Antibody Fv variants against the cation tolerance protein CutA

The target is the bacterial cation tolerance protein CutA: MKYVIVNTTIGSADKAEKLADRIVKSRLAACVQIIPIRSIYRWKGKVEKTKEYLLLLKTKASLRNPLITFIRAHHPYELPEIVVTNITDGLNDYLKWINRETRNK

The starting Fv, numbered sequentially along each chain, is: VH: QVQLVQSGAEVKKPGSSVKVSCKASGYTFGDGAIHWVRQAPGQGLEWMGIILVGYDAAYYNQRFKGRVTITADESTSTAYMELSSLRSEDTAVYYCARSEIEESYFDYWGQGTLVTVSS VL: DIVMTQTPLSLSVTPGQPASISCRSSQSLLVFDEDNDLHWYLQKPGQSPQLLIYKASNRFSGVPDRFSGSGSGTDFTLKISRVEAEDVGVYYCMQSYDAPYTFGQGTKLEIK

Predicted complex (target, then binder):
Amino acid sequence: MKYVIVNTTIGSADKAEKLADRIVKSRLAACVQIIPIRSIYRWKGKVEKTKEYLLLLKTKASLRNPLITFIRAHHPYELPEIVVTNITDGLNDYLKWINRETRNK
Amino acid sequence: QVQLVQSGAEVKKPGSSVKVSCKASGYTFGDGAIHWVRQAPGQGLEWMGIILVGYDAAYYNQRFKGRVTITADESTSTAYMELSSLRSEDTAVYYCARSEIEESYFDYWGQGTLVTVSS
Amino acid sequence: DIVMTQTPLSLSVTPGQPASISCRSSQSLLVFDEDNDLHWYLQKPGQSPQLLIYKASNRFSGVPDRFSGSGSGTDFTLKISRVEAEDVGVYYCMQSYDAPYTFGQGTKLEIK
């Protein structure tokens, strides 16, 4: 069983919490952690500095694709940040909890 | 046995809309995804979008931005694709195809629906 | 968008002889160093496409074992060990690594 963290970013705390709630209730992820962040990036020829919210979504690898589709369908941005990182190891009971709390068959 | 049965051929005028249906049977409709793929005469295949039926979450190929809407009705096990502001280049056979929710390949396809756009 | 390129676009084969179709993607389709999101379909004359091979090398249920898929990353191959009359049609590769999902141009296989 392989596990991943999917990251996405939203500019509003309210929208971050609503998206996180929908994802957990749909069982596409077991956990969504929301972190206030400062972003510095280039956009349309300028360096932008903004405050955003980073969502860390813990799930099993087999749900990667439907989770990304779900985020794209509900994300306010046309081009949202969506990045996937492998969980190469972890506490076995925690990883089993991820599997138990996500969609099975 | 999984089966996808589509609505019949349609002839439309430019500027109008078409709504093609895809009735699914042989599996739990809410556990899968429905994709829409079109094929213009003598041409290859073009993916239009997906709906995760049980999540009512749809995503579209940006080529069709604003013109395509994909929906599903679990009570009738039927998915729909609506294409608006039709142009002559939208003349094509439109297919629905199924994937399991955790997969991205299309294991079963509908029979296709010919939509002809002419003035 | 990921561009999928098939070669050849047309193939004429004597029954019983092997056939090979190449599919190249503009970027790697390899997921987690294990699975490739590359699939093969056959569209027989007058029919809808049907799945042959999923994730580069897995035969779908009911597909004869004379069909095999191989490759990883950007280069993929569909092989038919002994072509039969029923194999006539257009073969498509498709990537599902990133939306929009995209198909190769198709390879028309005919019997000599």

All structures and outcomes here come from computational prediction, and none has been confirmed by experiment.

The first candidate changes heavy Ile50 to Leu, heavy Tyr59 to Phe and light Phe32 to Ile. It ranks far lower than the starting design, which remains the incumbent. Heavy Tyr59 lies against target Arg72 and hydrogen bonds to it, and Phe lacks the hydroxyl for such a bond. Light Phe32 contacts target Val4, Ala61, Arg64, Val84 and Asn86, while heavy Ile50 only grazes target Thr69. The candidate has no reliable pose, and no single change can be blamed.

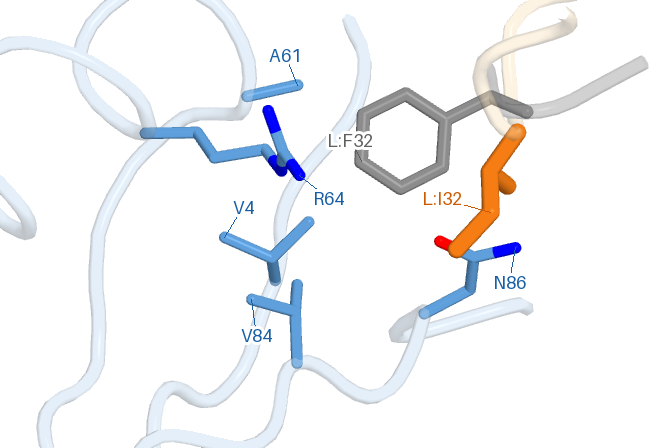
Light Phe32 to Ile is overlaid on the incumbent's pose near target Val4, Ala61 and Arg64, with the old side chain gray, the new one orange and target residues blue. In every panel, a dashed line is a polar contact in that particular model; the discussion ignores those that don't recur across predictions.

Changing heavy Ile101 to Trp is predicted to diminish binding. The Ile, in CDR-H3, rests against target Arg103. A bulky indole may fit poorly in that space, although its placement is too uncertain to tell.

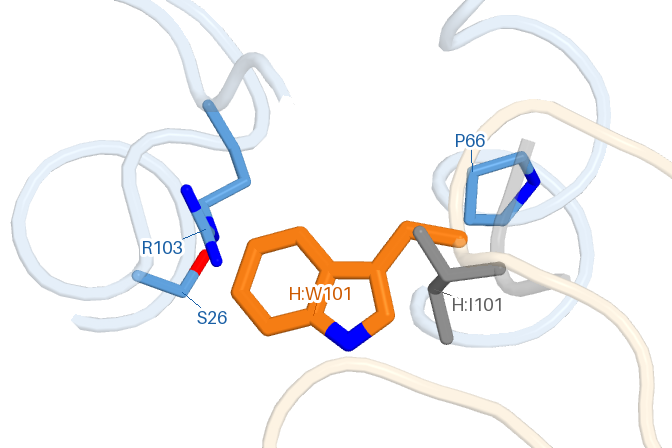
Heavy Ile101 to Trp is shown with target Ser26, Pro66 and Arg103.

A candidate combining heavy Asp31 to Tyr, heavy Ser104 to Gln and light Ala99 to Glu ranks lower. Heavy Asp31, in CDR-H1, makes a salt bridge and a backbone hydrogen bond with target Arg103, and a neutral Tyr cannot keep the charge pairing. The other two positions only brush target Asn65 and Arg72, respectively, but their longer replacements may also contribute.

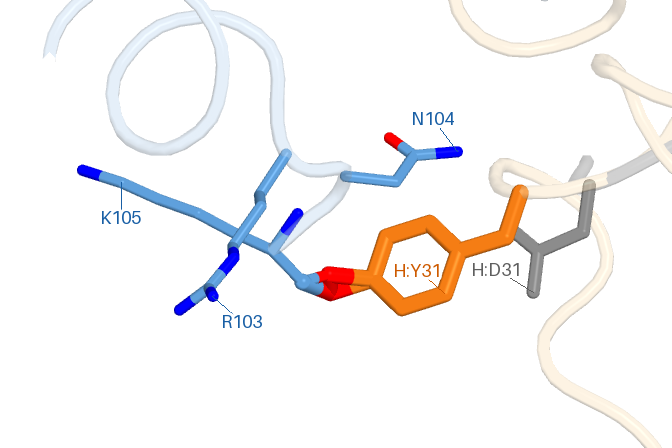
Heavy Asp31 to Tyr is shown with target Arg103, Asn104 and Lys105.

With light Ala99 changed to Tyr, the Fv is less likely to bind, by the model. This CDR-L3 Ala sits just within reach of target Arg72. The new contacts are unresolved, but there may be too little room for a ring.

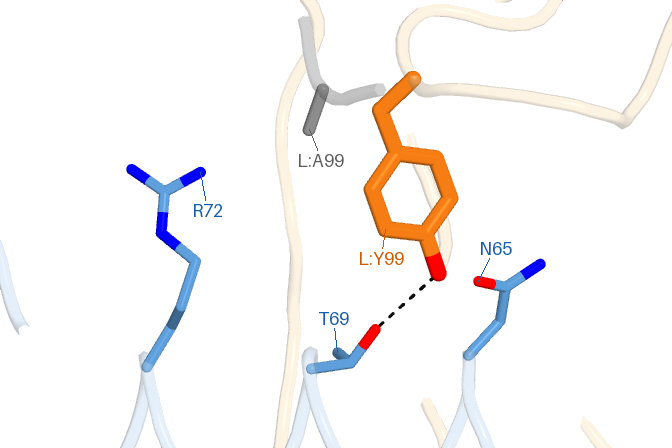
Light Ala99 to Tyr appears beside target Asn65, Thr69 and Arg72.

Heavy Tyr55 to Gly, light Phe32 to Gly and light Ala99 to Ser together are expected to give a weaker binder. Heavy Tyr55, in CDR-H2, covers target Ser26, Leu28 and Phe70 and hydrogen bonds to the Ser26 backbone. Gly would leave this largely hydrophobic patch uncovered, a plausible cost that cannot be separated from the light chain changes.

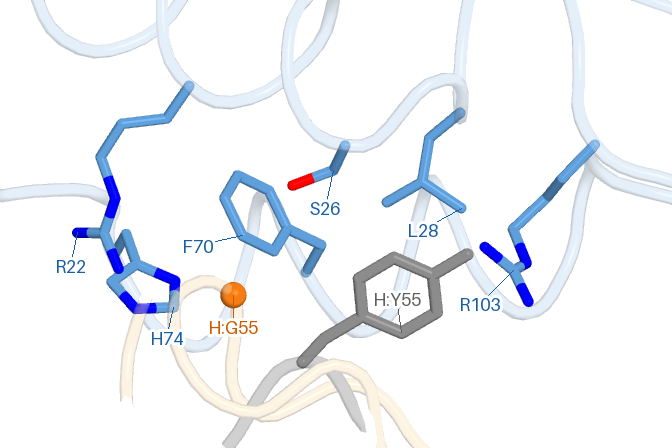
Heavy Tyr55 to Gly appears with target residues including Ser26, Leu28 and Phe70.

The next candidate carries heavy Tyr55 to Arg, light Phe32 to Ala and light Glu34 to Val, and it ranks far lower. Arg would bring a charge to target Leu28 and Phe70, Ala removes a ring from CDR-L1, and Val cannot keep the salt bridge from light Glu34 to target Lys2. Without a dependable pose, the effect of each remains open.

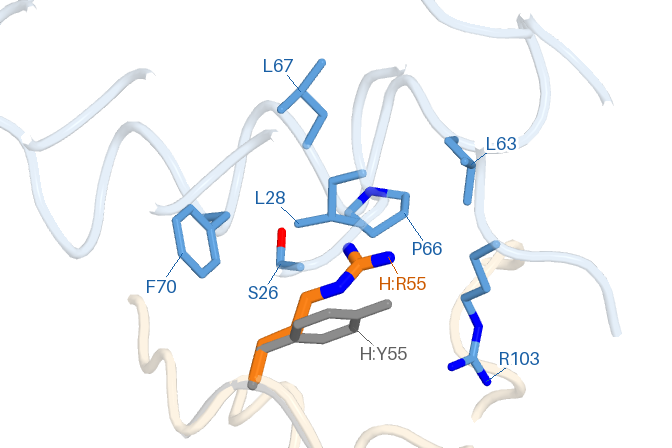
Heavy Tyr55 to Arg is overlaid on the incumbent's pose near target Ser26, Leu28 and Phe70.

Changing light Asp37 to Asn leaves predicted binding about the same, and the incumbent stays. Either side chain only skims target Asn65, so the charge appears to matter little. Elsewhere, heavy Glu102 gains a salt bridge with target Lys60, and light Tyr97 gains a backbone hydrogen bond to target Arg64. Perhaps offsetting these, heavy Tyr55 loses its hydrogen bond to target Ser26, and heavy Ile101 no longer rests on target Arg103.

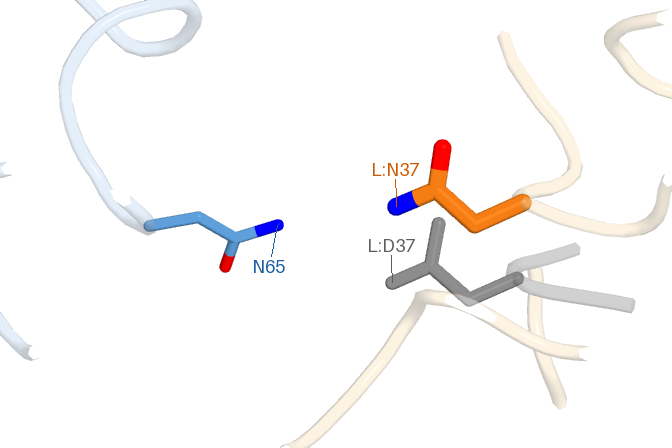
Light Asp37 to Asn is shown beside target Asn65.

Light Ala99 to Met ranks lower. Met is more flexible than the Tyr tried earlier, yet it too yields no clear placement near target Arg72. The two results suggest that this position suits a small side chain.

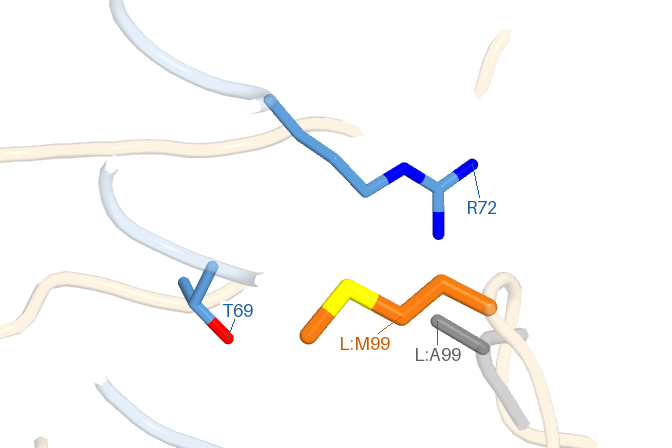
Light Ala99 to Met is shown with target Thr69 and Arg72.

Combining heavy Ile50 to Phe, heavy Ser104 to Met and light Glu34 to Gly is predicted to diminish binding. The heavy chain changes add bulk at marginal contacts with target Thr69 and Asn65, while Gly removes the carboxylate paired with target Lys2. Crowding, lost charge pairing or a looser loop could each be responsible.

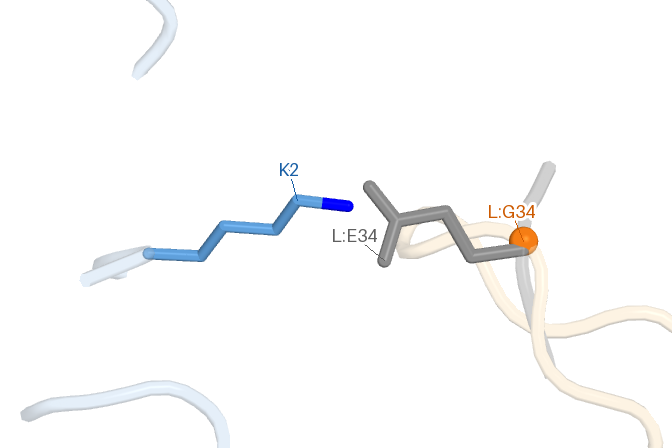
Light Glu34 to Gly is overlaid on the incumbent's pose beside target Lys2.

When heavy Ile101 is changed to Asp, the Fv is expected to be a much weaker binder. An acid might seem a natural partner for nearby target Arg103, but no credible pose emerges. Taken with the Trp result, this points to a preference for a nonpolar side chain of moderate size.

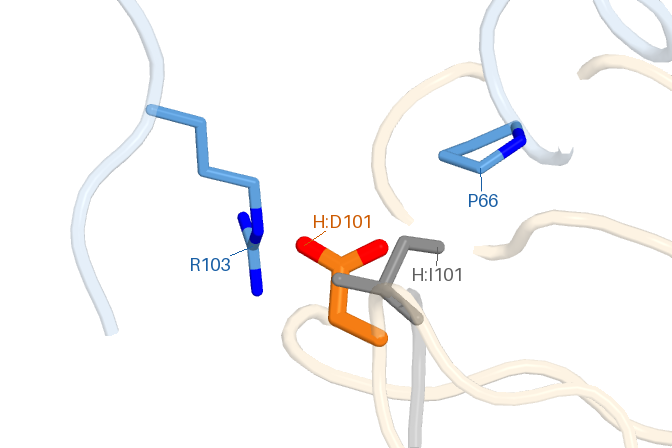
Heavy Ile101 to Asp is overlaid on the incumbent's pose near target Pro66 and Arg103.

Heavy Leu52 to Gln, heavy Tyr55 to Arg and light Asp98 to Phe make a candidate that is far less likely to bind, by the model. Heavy Leu52 lies against target Pro66 and Thr69, so both CDR-H2 changes put polar groups at largely nonpolar contacts, which may be costly. Light Asp98 has only a glancing contact with target Arg72, and its share is unknown.

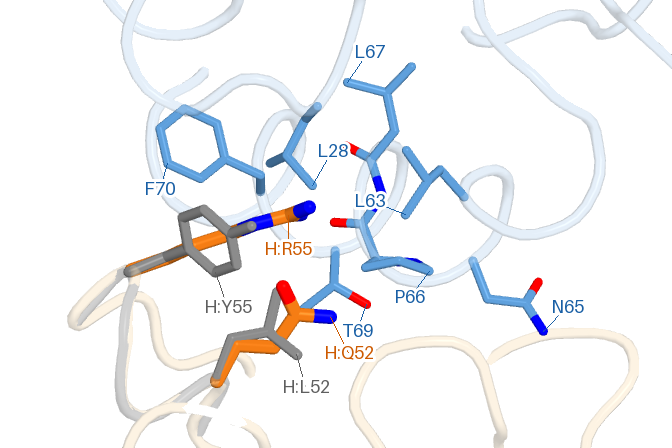
Heavy Tyr55 to Arg and heavy Leu52 to Gln are overlaid on the incumbent's pose near target Leu28, Pro66, Thr69 and Phe70.

A candidate with heavy Tyr55 to Gly, heavy Ser104 to Asp and light Ala99 to Ser ranks lower. It again removes the ring over target Leu28 and Phe70, this time with light Phe32 intact. That fits a role for the heavy chain ring, though the two peripheral changes may also count.

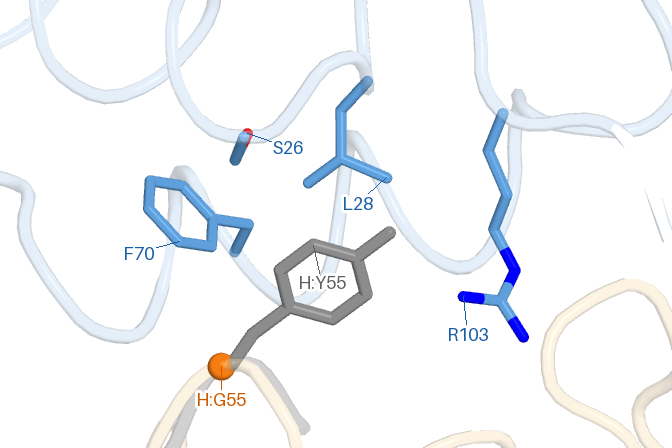
Heavy Tyr55 to Gly is overlaid on the incumbent's pose near target Ser26, Leu28 and Phe70.

Changing heavy Tyr55 to Gly, light Phe32 to Gly and light Asp98 to Asn is predicted to diminish binding. Light Ala99 is retained here, so the common feature of the three candidates with Gly at heavy 55 is that change itself. Lost packing or added backbone freedom could explain the pattern, but the change is never tested alone.

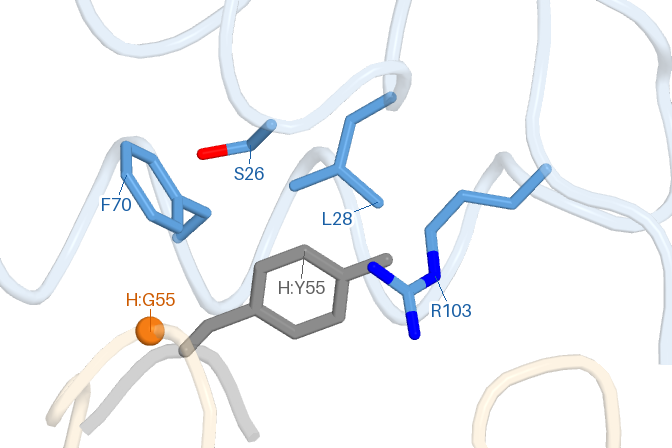
Heavy Tyr55 to Gly is shown with target Ser26, Leu28, Phe70 and Arg103.

Heavy Tyr59 to Gly, on its own, ranks far lower. Gly offers neither the ring that lies along target Arg72 nor a hydroxyl to bond with it. This isolates heavy Tyr59 as important to the predicted interface, without distinguishing among packing, hydrogen bonding and support for the shape of CDR-H2.

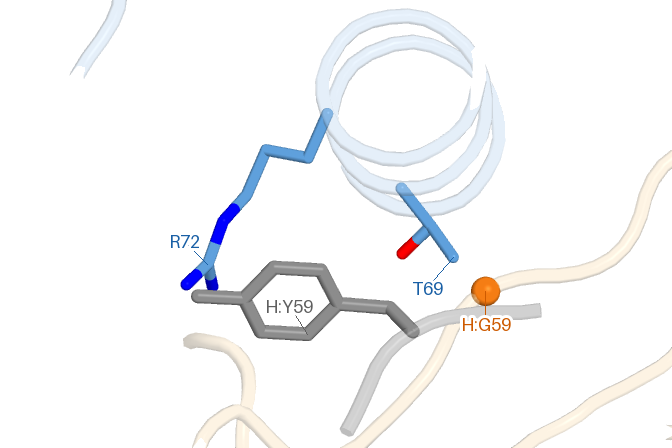
Heavy Tyr59 to Gly appears beside target Thr69 and Arg72.

With heavy Leu52 to Ile, heavy Tyr55 to Glu and heavy Ala58 to Tyr, a weaker binder is expected. Ile shifts the side chain's branch point next to target Pro66 and Thr69, and Tyr adds bulk where Ala scarcely reaches target Ala73. Glu, like Arg before it, would place a charge against target Leu28 and Phe70, a plausible mismatch that the uncertain pose cannot confirm.

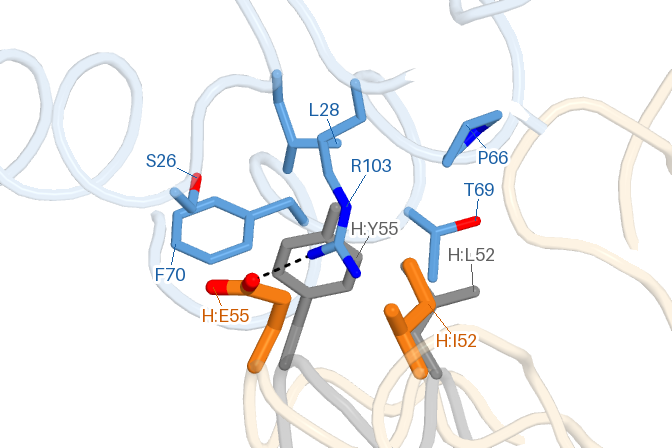
Heavy Tyr55 to Glu and heavy Leu52 to Ile are shown with target Leu28, Pro66, Thr69 and Phe70.

Changing heavy Asp31 to Trp makes binding less likely, by the model. As with Tyr at this position, a large neutral ring replaces the acid that pairs with target Arg103. Here the change stands alone, and either the lost salt bridge or the added bulk may account for it.

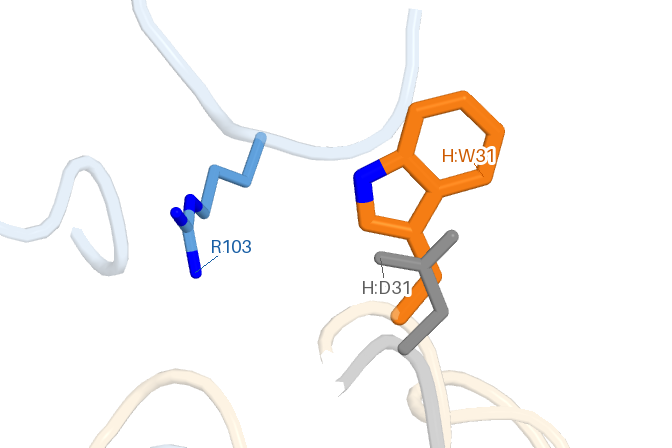
Heavy Asp31 to Trp is shown beside target Arg103.

Light Phe32 to Ala, on its own, ranks far higher and becomes the incumbent. Ala gives up the ring's contacts with target Val4, Ala61, Arg64, Val84 and Asn86 and sits against target Lys2 instead. Heavy Ile101 now meets target Pro66, heavy Glu102 forms a salt bridge with target Lys60, and light Asp37 hydrogen bonds to target Asn65, while light Glu34 loses its salt bridge with target Lys2. The ring may have kept the other loops from settling, despite its broad contact. Earlier candidates with Ala or Gly here also replaced heavy Tyr55 and another residue, which may have masked any benefit.

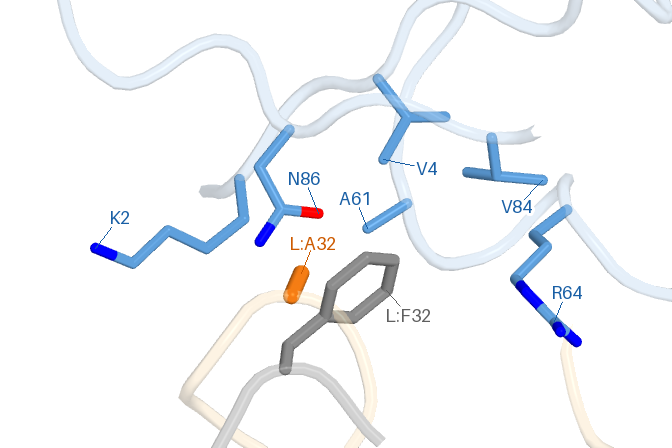
Light Phe32 to Ala is shown with target Lys2, Val4, Ala61, Arg64, Val84 and Asn86.

Adding heavy Leu52 to Tyr, heavy Tyr55 to Phe and light Asp37 to Leu to this incumbent is predicted to boost binding, and all three are kept. Heavy Tyr52 offers a broader surface to target Pro66 and Thr69. Heavy Phe55 loses contact with target Ser26 but stays on Leu28 and Phe70, suggesting that the ring matters more than the hydroxyl. Light Leu37 only grazes target Arg64 and Asn65, and light Tyr101 now supplies a hydrogen bond to Asn65 in its place. Heavy Ala57 also gains contact with target Thr69, and light Val31 with target Arg64. The gain cannot be assigned to any one change.

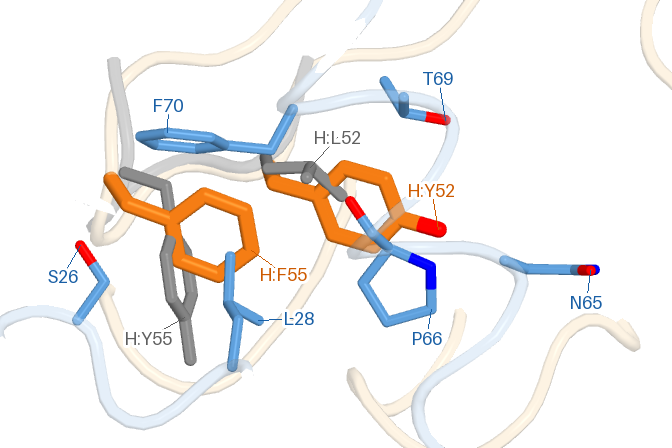
Heavy Tyr55 to Phe and heavy Leu52 to Tyr are shown with target Leu28, Pro66, Thr69 and Phe70.

The best design overall carries heavy Tyr52, heavy Phe55, light Ala32 and light Leu37. It ranks far higher than the start, and its interface is predicted with moderate confidence. Its sequence is: VH: QVQLVQSGAEVKKPGSSVKVSCKASGYTFGDGAIHWVRQAPGQGLEWMGIIYVGFDAAYYNQRFKGRVTITADESTSTAYMELSSLRSEDTAVYYCARSEIEESYFDYWGQGTLVTVSS VL: DIVMTQTPLSLSVTPGQPASISCRSSQSLLVADEDNLLHWYLQKPGQSPQLLIYKASNRFSGVPDRFSGSGSGTDFTLKISRVEAEDVGVYYCMQSYDAPYTFGQGTKLEIK

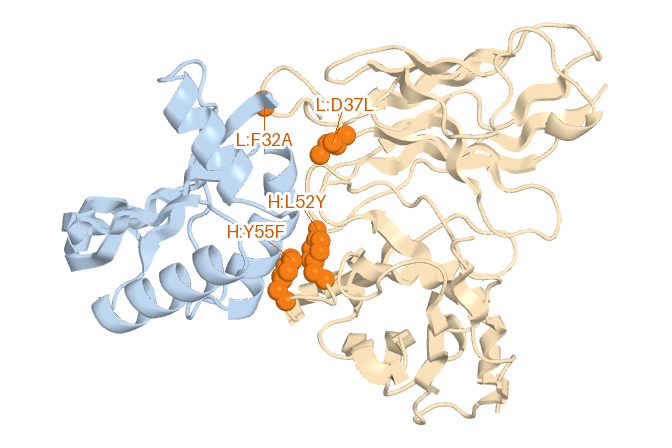
The final complex is shown with the target pale blue, the binder pale orange and the side chains that differ from the start as orange spheres.

Against CutA, the predictions favor an aromatic CDR-H2 face, with heavy Tyr52 on target Pro66 and Thr69, heavy Phe55 on target Leu28 and Phe70, and heavy Tyr59 packed and hydrogen bonded against target Arg72. In CDR-H3 they favor a medium nonpolar residue at heavy 101, beside target Pro66, while the unvaried heavy Glu102 pairs with target Lys60 and bonds to Ser62. The light chain fares best with small residues at 32 and 99, and its CDR-L3 hydrogen bonds to target Arg64 and Asn65. The predictions disfavor Gly at heavy 59, Asp or Trp at heavy 101, a large ring in place of heavy Asp31, and bulk at light 32 or 99. On the evidence of combined changes only, they also disfavor Gly or a charged side chain at heavy 55.